Tuning a minibinder against a bacterial 3-oxoacyl-ACP reductase

The starting design is an 88-residue minibinder with four helices, modelled against a loop-rich surface of a bacterial 3-oxoacyl-ACP reductase. Every structure and outcome here is a computational prediction, and none has been tested by experiment.

Target sequence: MSSQPSFLKNFDFSGKRVCVTGAASGIGRAAALLFADLGATVHVADRDAAGLSAVVAERPRDLHAVQYDQADIASVEALAATVGNVDVLVNNAGVLIYEPLAELTWHDLHRLVSINLEGAIALTRLVGTRMIATGSGVVLHTGSQLTFNGAEFRAVYAATKAGISQFVKTAALEWGRHGVRVNCVAPGRTLTPMNSRLLSDPAAHAEAVGRIPLGRLGVPEDQAAAFVFLASDAASYITGQTLVVDGGWILP

Starting binder: ETAEERLKRKIRKAAKKVRKLLKKYGGGGKKLKKLDPELREAAEELKELMRQMIFLRAGENLTEEVIDAFFERHDNAESLARIAALMV

Folding the sequences together gives this model.
Amino acid sequence: MSSQPSFLKNFDFSGKRVCVTGAASGIGRAAALLFADLGATVHVADRDAAGLSAVVAERPRDLHAVQYDQADIASVEALAATVGNVDVLVNNAGVLIYEPLAELTWHDLHRLVSINLEGAIALTRLVGTRMIATGSGVVLHTGSQLTFNGAEFRAVYAATKAGISQFVKTAALEWGRHGVRVNCVAPGRTLTPMNSRLLSDPAAHAEAVGRIPLGRLGVPEDQAAAFVFLASDAASYITGQTLVVDGGWILP
Amino acid sequence: ETAEERLKRKIRKAAKKVRKLLKKYGGGGKKLKKLDPELREAAEELKELMRQMIFLRAGENLTEEVIDAFFERHDNAESLARIAALMV
Repeated sequence: MSSQPSFLKNFDFSGKRVCVTGAASGIGRAAALLFADLGATVHVADRDAAGLSAVVAERPRDLHAVQYDQADIASVEALAATVGNVDVLVNNAGVLIYEPLAELTWHDLHRLVSINLEGAIALTRLVGTRMIATGSGVVLHTGSQLTFNGAEFRAVYAATKAGISQFVKTAALEWGRHGVRVNCVAPGRTLTPMNSRLLSDPAAHAEAVGRIPLGRLGVPEDQAAAFVFLASDAASYITGQTLVVDGGWILP
Repeated sequence: ETAEERLKRKIRKAAKKVRKLLKKYGGGGKKLKKLDPELREAAEELKELMRQMIFLRAGENLTEEVIDAFFERHDNAESLARIAALMV
């Protein structure tokens, strides 16, 4: 009889409950599917009901859809009530508005702050308070490499993501003694359908990739793997951190 | 030399053409579809080059929906020329 669990058991999420926001597409979708493949029961939350239905259809026994709007605190409260106690929250929902700072409207400023900061923090507060009462849990936020770098026409987006990384530090400080870890994944450049528009110019594509030390654009599954690692007991001594997953993009 | 440098030069040239035609025809605040055909064609060319630059510079989370919303907010020749100057 083995007296020690194998290291690989740290990645067995059987019996675990996970909530992933922004789960209808992209990183959130990839994370939700990976947690389900590892045995978790996953609530997938998004404003896009049709996208959620499509994701649930891929794992209908493991995924449970919850439609909500992160711009609406009452909707965030309803989501938190619906998911109840979870072992892992992947707080991934957010929006990006691409706009020169000189052109940014007050409406779009408010929308970025409301969704990326207020709504994200509200959900972590509501779900994380239950984790404190239980004495265990993991909260993971999607940040951005723009916490550590700049890019034109994304000033307020970058500010909201830097704010999330700082919030994660303080939340981790407060909640560590209650057995709750709080971390952030900061994605880099990701392969998207937009890259297919550059296929007719191989030099432009090679230039974009050439700045990335690992020699390729990321895929959503790169971020999903980081979320699973940080959620796992293999990361039990990691809290308050922002893990940059960008193939080395920000370093050069 | 680089793809970005080539696009910058193309955008500068296209923006100059749009500004010249704006002087000639006016209507800089009108939607592109309502412009004089010559100005509309120049503005559409500038818009396409700007879209290419955005794709070249794109990082995480830039989707077609985000880029389409940007161009919807700037669906006039005056805004396109102004923002093109900020890009290059």

The binder's first helix meets target Glu207, and its second runs past target Tyr98 and Leu198. The loop that follows hydrogen bonds to target Arg189 and Ser144 and rests against Leu96. The third helix lies along target Leu96, Tyr98 and Glu99, while the fourth covers Pro100 and Phe153. Each candidate makes one or more swaps in the parent sequence, meaning the best design so far, and is compared with it.

1. Would Glu4→Tyr be expected to raise or lower binding to the target? Neither: binding likely stays unchanged, and the parent sequence is kept. In the binder's first helix, Glu4 sits near the like charge of target Glu207 and hydrogen bonds to it through the backbone. Tyrosine removes the charge and keeps the bond, while binder Glu60 gains contacts with target Pro187 and Gly188. The level result suggests that the repulsion costs little.

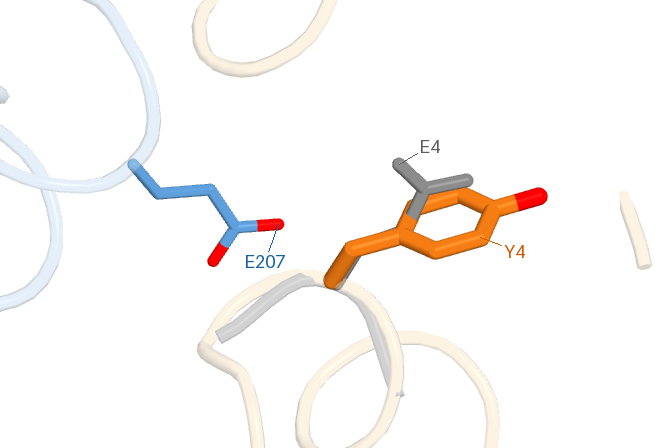
Glu4→Tyr beside target Glu207, with the old side chain in gray, the new one in orange and the target in blue. The close-ups each come from a single predicted structure, whose polar contacts are dashed; the description keeps to bonds found in a majority of the models.

2. What is the expected outcome of Phe70→Ala? Binding is likely impaired, so the swap is dropped. Phe70, in the binder's third helix, lies against target Tyr98 and Glu99, whereas the alanine cannot be placed with confidence. A methyl group covers far less surface than a phenyl ring, and the ring probably helps to seat this helix.

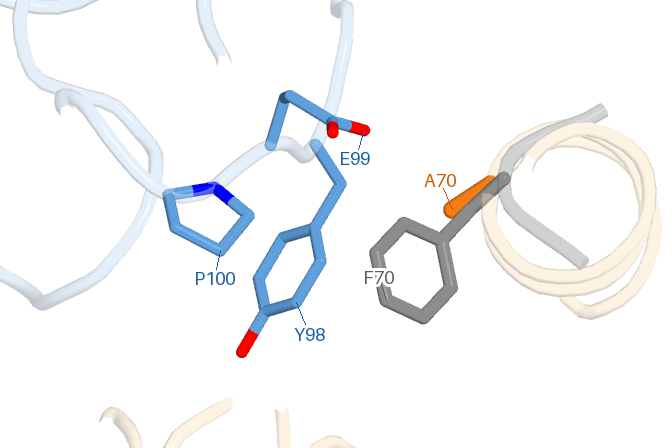
Phe70→Ala with target Tyr98, Glu99 and Pro100.

3. Is Thr2→Arg/Glu60→Lys/Glu64→Ile tolerated without loss of affinity? No, predicted affinity falls sharply, and the parent sequence stays. Binder Thr2 only grazes target Glu207, but Glu60 in the central loop hydrogen bonds to target Ser144, and Glu64 in the third helix forms a salt bridge with target Arg197. None of the replacements has a reliable modelled position. Reversing the charge at position 60 is a plausible cause, since lysine cannot accept hydrogen bonds as a carboxylate does, but the swaps are not tested separately.

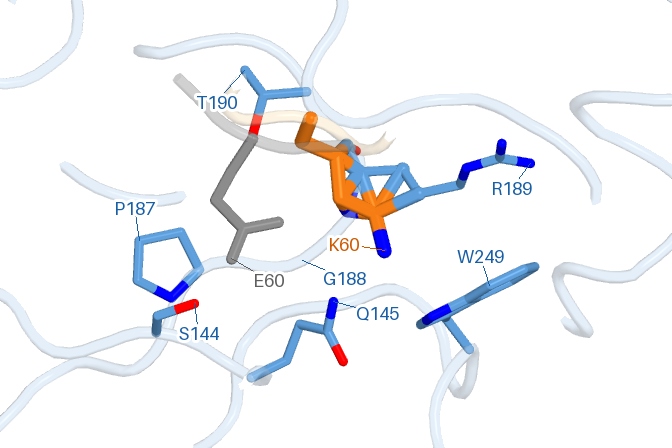
Glu60→Lys among target residues including Ser144, Gln145, Pro187 and Arg189.

4. What happens to binding when the binder carries Leu62→Met? It probably improves, and this candidate becomes the parent sequence. Leu62, in the binder's central loop, rests on target Leu96 and Tyr98. Methionine keeps those contacts and also reaches target Arg154. Nearby, binder Glu60 now touches target Pro187, and binder Asn61 touches target Leu96. The longer, unbranched side chain may fit this greasy patch in a way that lets the whole loop settle closer.

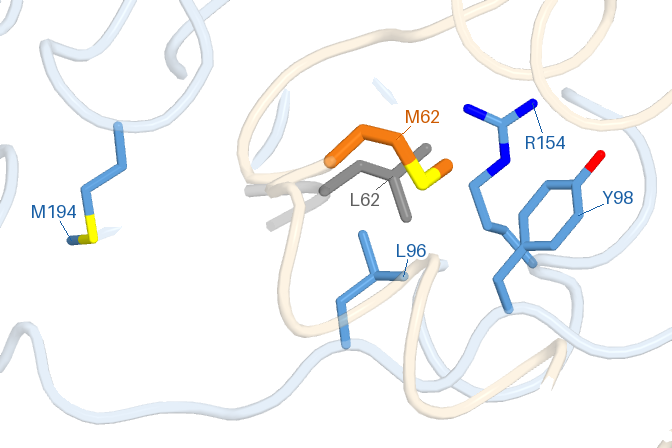
Leu62→Met with target Leu96, Tyr98, Arg154 and Met194.

5. Should Leu56→Tyr/Asn61→Phe/Met62→Phe raise or lower binding? Lower it, most likely, so none of these swaps is kept. In the binder's second helix, Tyr56 retains the backbone hydrogen bond to target Arg189 but loses leucine's packing against Glu207. Binder Phe61 gives up contact with target Leu96 and a hydrogen bond to Tyr157, meeting target Ile27 and Pro187 instead. Phe62 has the same partners as methionine. So many new rings may crowd this stretch of the binder, though no single one can be blamed.

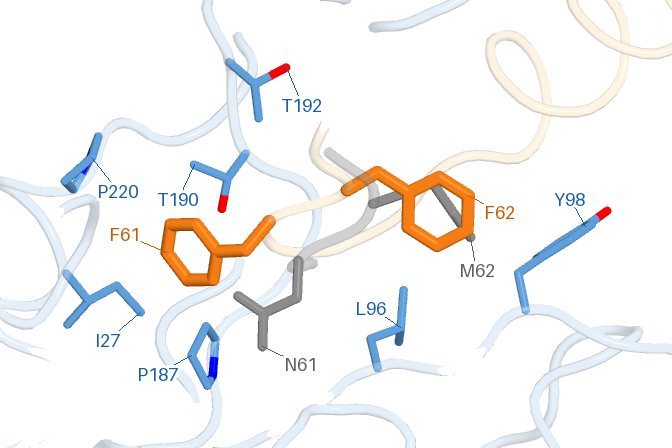
Asn61→Phe/Met62→Phe with target residues including Ile27, Leu96, Tyr98 and Pro187.

6. How is Glu60→Pro expected to fare against the parent sequence? Binding is likely much impaired, and the glutamate stays. In the parent sequence, Glu60 hydrogen bonds to target Ser144 and Tyr157. Proline lies against target Gln145, Pro187 and Gly188, but its side chain offers those hydroxyl groups no partner, and it restricts the loop's backbone. Binder Asn61 also loses touch with target Leu96. A new salt bridge from binder Arg73 to target Asp108 apparently does not compensate.

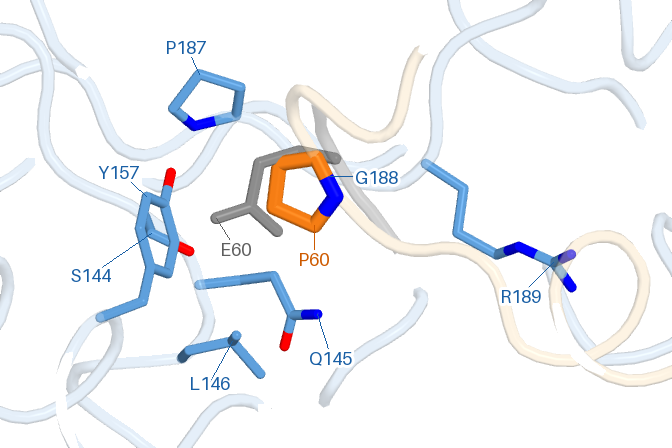
Glu60→Pro with target residues including Ser144, Gln145, Tyr157 and Pro187.

7. Can the binder take Phe55→Tyr/Leu56→Arg/Glu64→Gln without losing affinity? Yes, predicted affinity is about the same, which leaves the parent sequence in place. Binder Tyr55 still rests on target Leu198 but loses the backbone hydrogen bond to Arg189. Binder Arg56 keeps its own bond to Arg189 and adds a salt bridge to target Glu207, against which binder Ala3 no longer packs. Binder Gln64 loses the bridge to target Arg197 and only brushes Met194. The gains and losses may simply cancel.

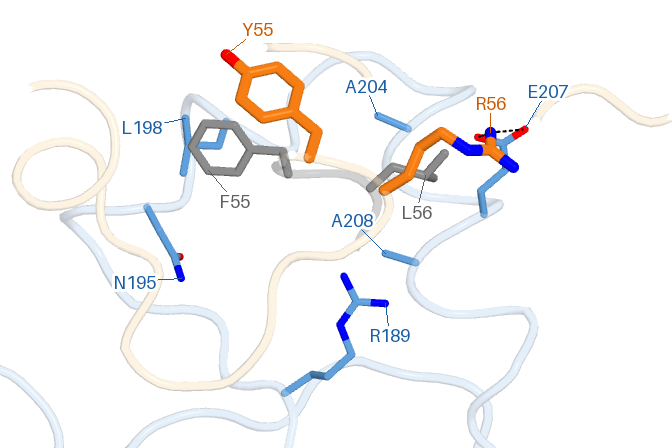
Phe55→Tyr/Leu56→Arg with target residues including Arg189, Leu198 and Glu207.

8. What does Leu86→Ile do to binding? Binding probably stays level, and the leucine is retained. In the binder's fourth helix, Leu86 touches target Pro100 and Phe153. Isoleucine reaches only Phe153, and binder Ile83 loses contact with target Glu103. This hydrophobic patch seems to forgive a small change in shape.

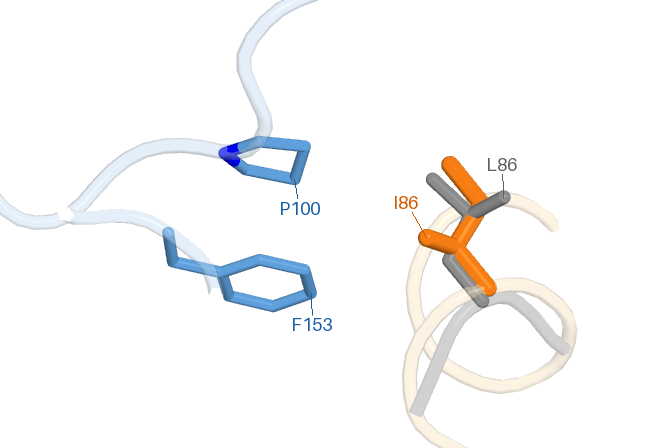
Leu86→Ile with target Pro100 and Phe153.

9. Would Glu60→Asp/Val66→Tyr/Leu86→Gly be expected to strengthen or weaken binding? Weaken it, most likely, so the candidate is set aside. Binder Asp60 keeps the hydrogen bond to target Ser144 but not the one to Tyr157. In the third helix, Tyr66 touches target Leu96 as valine does, while binder Asn61 loses its contact there. Binder Gly86 leaves target Pro100 and Phe153 and scarcely meets Glu152, and glycine also tends to destabilize helices. Any of these changes could contribute.

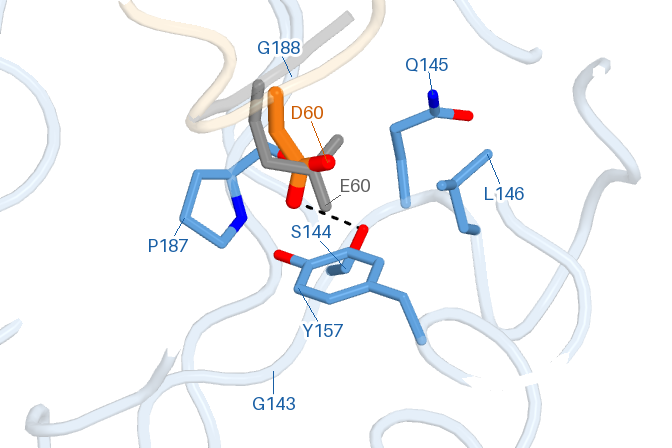
Glu60→Asp with target residues including Ser144, Tyr157, Pro187 and Gly188.

10. What outcome is expected for Val66→Leu? Binding is likely impaired, and the valine stays. Either side chain reaches target Leu96 from the binder's third helix, but with leucine present, binder Asn61 and Met62 lose their contacts with that residue. The larger side chain appears to displace its neighbours, which would also fit the loss of the Asn61 contact in the Tyr66 candidate.

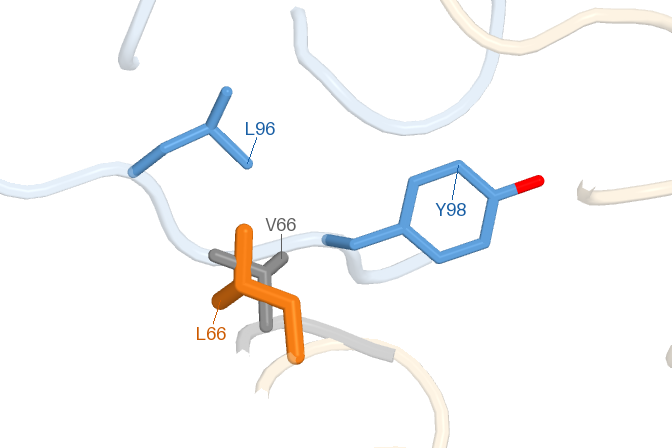
Val66→Leu with target Leu96 and Tyr98.

11. Is Leu56→Tyr/Ala58→Lys/Met62→Phe tolerated with affinity intact? No, a large loss is predicted, and the swaps are discarded. Binder Leu56 and Ala58 hydrogen bond to target Arg189 through their backbones, but their replacements make only glancing contact. Binder Phe62 still meets target Leu96, Tyr98 and Arg154, while binder Asn61 loses its hold on target Leu96 and Tyr157. A lysine near target Arg154 and Arg189 could be repelled and shift the loop, although its effect cannot be separated from that of the rings.

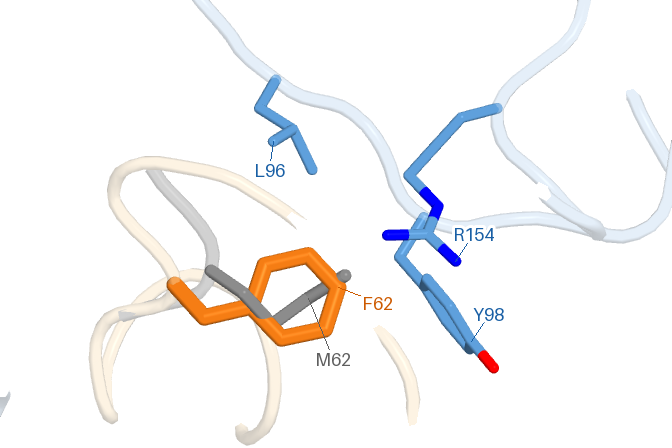
Met62→Phe with target Leu96, Tyr98 and Arg154.

12. What happens to binding with Asn61→Ala? It probably stays level, so the parent sequence is unchanged. At this position in the binder's loop, alanine still touches target Leu96 but cannot make asparagine's hydrogen bond to target Tyr157. That bond seems dispensable, perhaps because binder Glu60 already gives Tyr157 a partner.

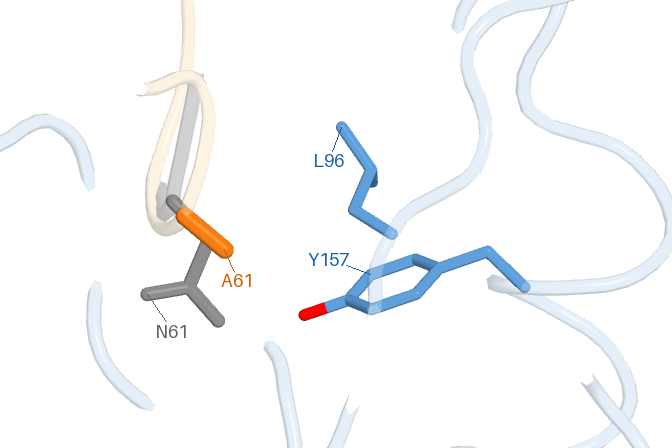
Asn61→Ala with target Leu96 and Tyr157.

13. Is Ile54→Phe likely to raise or lower binding? Lower it, by the prediction, so the isoleucine stays. From the binder's second helix, Ile54 rests on target Tyr98, and phenylalanine adds contact with target Phe153. Elsewhere, however, binder Met62 loses target Arg154, binder Ala3 stops packing against target Glu207, and binder Glu4 loses a salt bridge to target Arg211. The ring may gain its local contact by nudging the rest of the binder out of position.

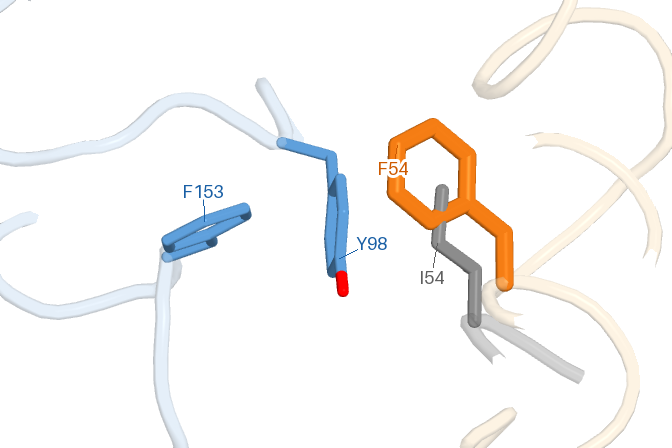
Ile54→Phe with target Tyr98 and Phe153.

14. How should Glu64→Ile/Arg73→Tyr/Met87→Tyr compare with the parent sequence? Binding is likely far weaker, and nothing is carried forward. In the parent sequence, Glu64 pairs with target Arg197, and Arg73 both pairs with target Glu99 and hydrogen bonds to the backbone of target Tyr98. Met87, in the binder's fourth helix, lies on target Phe153. The placement of all the new residues is uncertain. Stripping salt bridges from the third helix is a reasonable explanation, but the ring at position 87 could matter too.

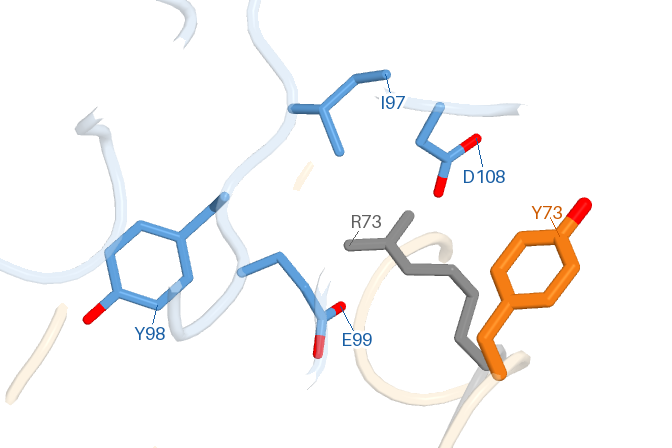
Arg73→Tyr, laid onto the earlier design's pose, with target Ile97, Tyr98, Glu99 and Asp108.

15. Is Phe55→Leu tolerated without loss of affinity? Yes, modelled affinity is about unchanged, and the parent sequence stands. Binder Leu55 keeps contact with target Leu198 and adds Met194 and Asn195, while the backbone hydrogen bond to target Arg189 disappears. An aliphatic side chain can apparently stand in for the ring here.

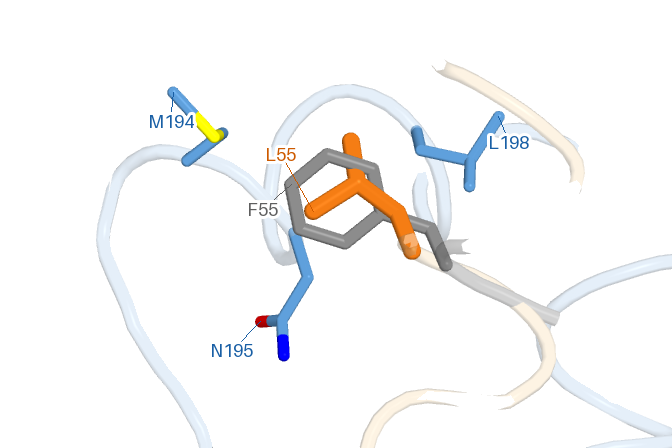
Phe55→Leu with target Met194, Asn195 and Leu198.

16. What happens to binding when the binder carries Arg51→Tyr/Phe55→Tyr/Glu60→Asp? It probably improves, and this candidate becomes the parent sequence. In the binder's second helix, Arg51 has no steady partner, whereas Tyr51 rests on target Leu198. Binder Tyr55 moves from Leu198 to target Leu199 and His205, hydrogen bonding to the histidine and keeping the backbone bond to Arg189. Binder Asp60 retains the hydrogen bonds to target Ser144 and Tyr157 and adds Gln145. Binder Leu56 and Arg57 gain packing against target Arg211 and Glu152 respectively, while binder Asn61 loses its bond to target Tyr157 and binder Ile83 leaves target Glu103. The swaps may cooperate, with Tyr51 covering the spot that Tyr55 vacates, but none can be credited alone.

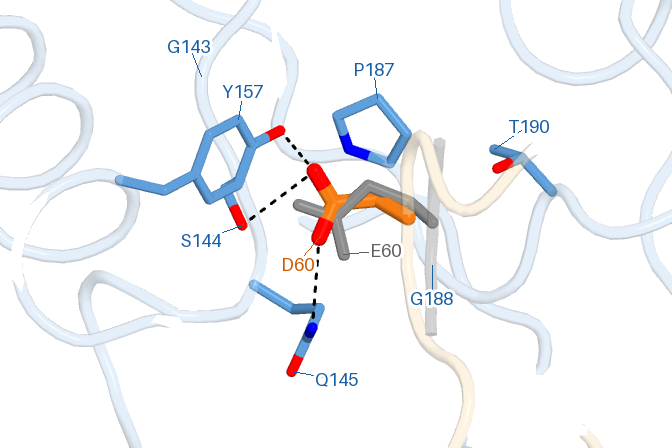
Glu60→Asp with target residues including Ser144, Gln145, Tyr157 and Pro187.

The best design overall is candidate 16, which carries Arg51→Tyr/Phe55→Tyr/Glu60→Asp/Leu62→Met. It is predicted to bind far better than the starting design, and its interface is modelled with confidence.

Final binder: ETAEERLKRKIRKAAKKVRKLLKKYGGGGKKLKKLDPELREAAEELKELMYQMIYLRAGDNMTEEVIDAFFERHDNAESLARIAALMV

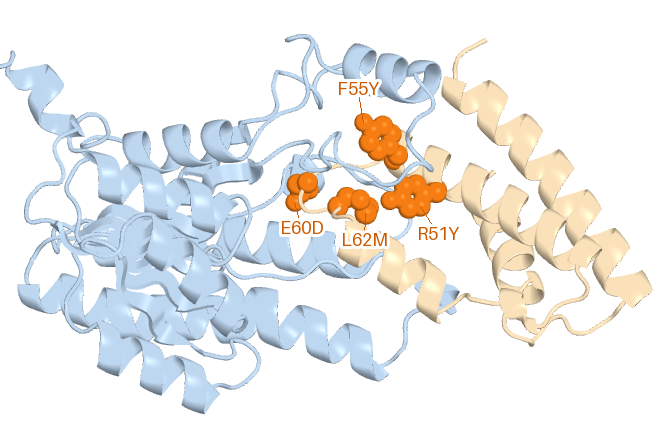
The whole final complex, with the target in pale blue, the binder in pale orange and the side chains that differ from the start as orange spheres.

The predictions favor a binder whose central loop pairs an acid with a flexible hydrophobic residue. Position 60 suits a carboxylate facing target Ser144 and Tyr157, with aspartate coming out ahead in the company of binder Tyr51 and Tyr55. Position 62 favors methionine over leucine against target Leu96, Tyr98 and Arg154. The best design also keeps a small Ala58, whose backbone bonds to target Arg189.

Around that loop, the predictions favor modest hydrophobic side chains at binder positions 54 and 66, phenylalanine at 70 against target Tyr98, and the tyrosine pair at 51 and 55 beside target Leu198, Leu199 and His205. They support keeping binder Glu64, Arg73 and the fourth helix's hydrophobic face over target Pro100 and Phe153, though that evidence comes from combined swaps. Binder positions 4, 55, 61 and 86 each accept the single swap tried there. What the predictions disfavor is proline at 60, alanine at 70 and extra bulk at 54 or 66, along with combinations that put lysine or aromatic rings into the central loop.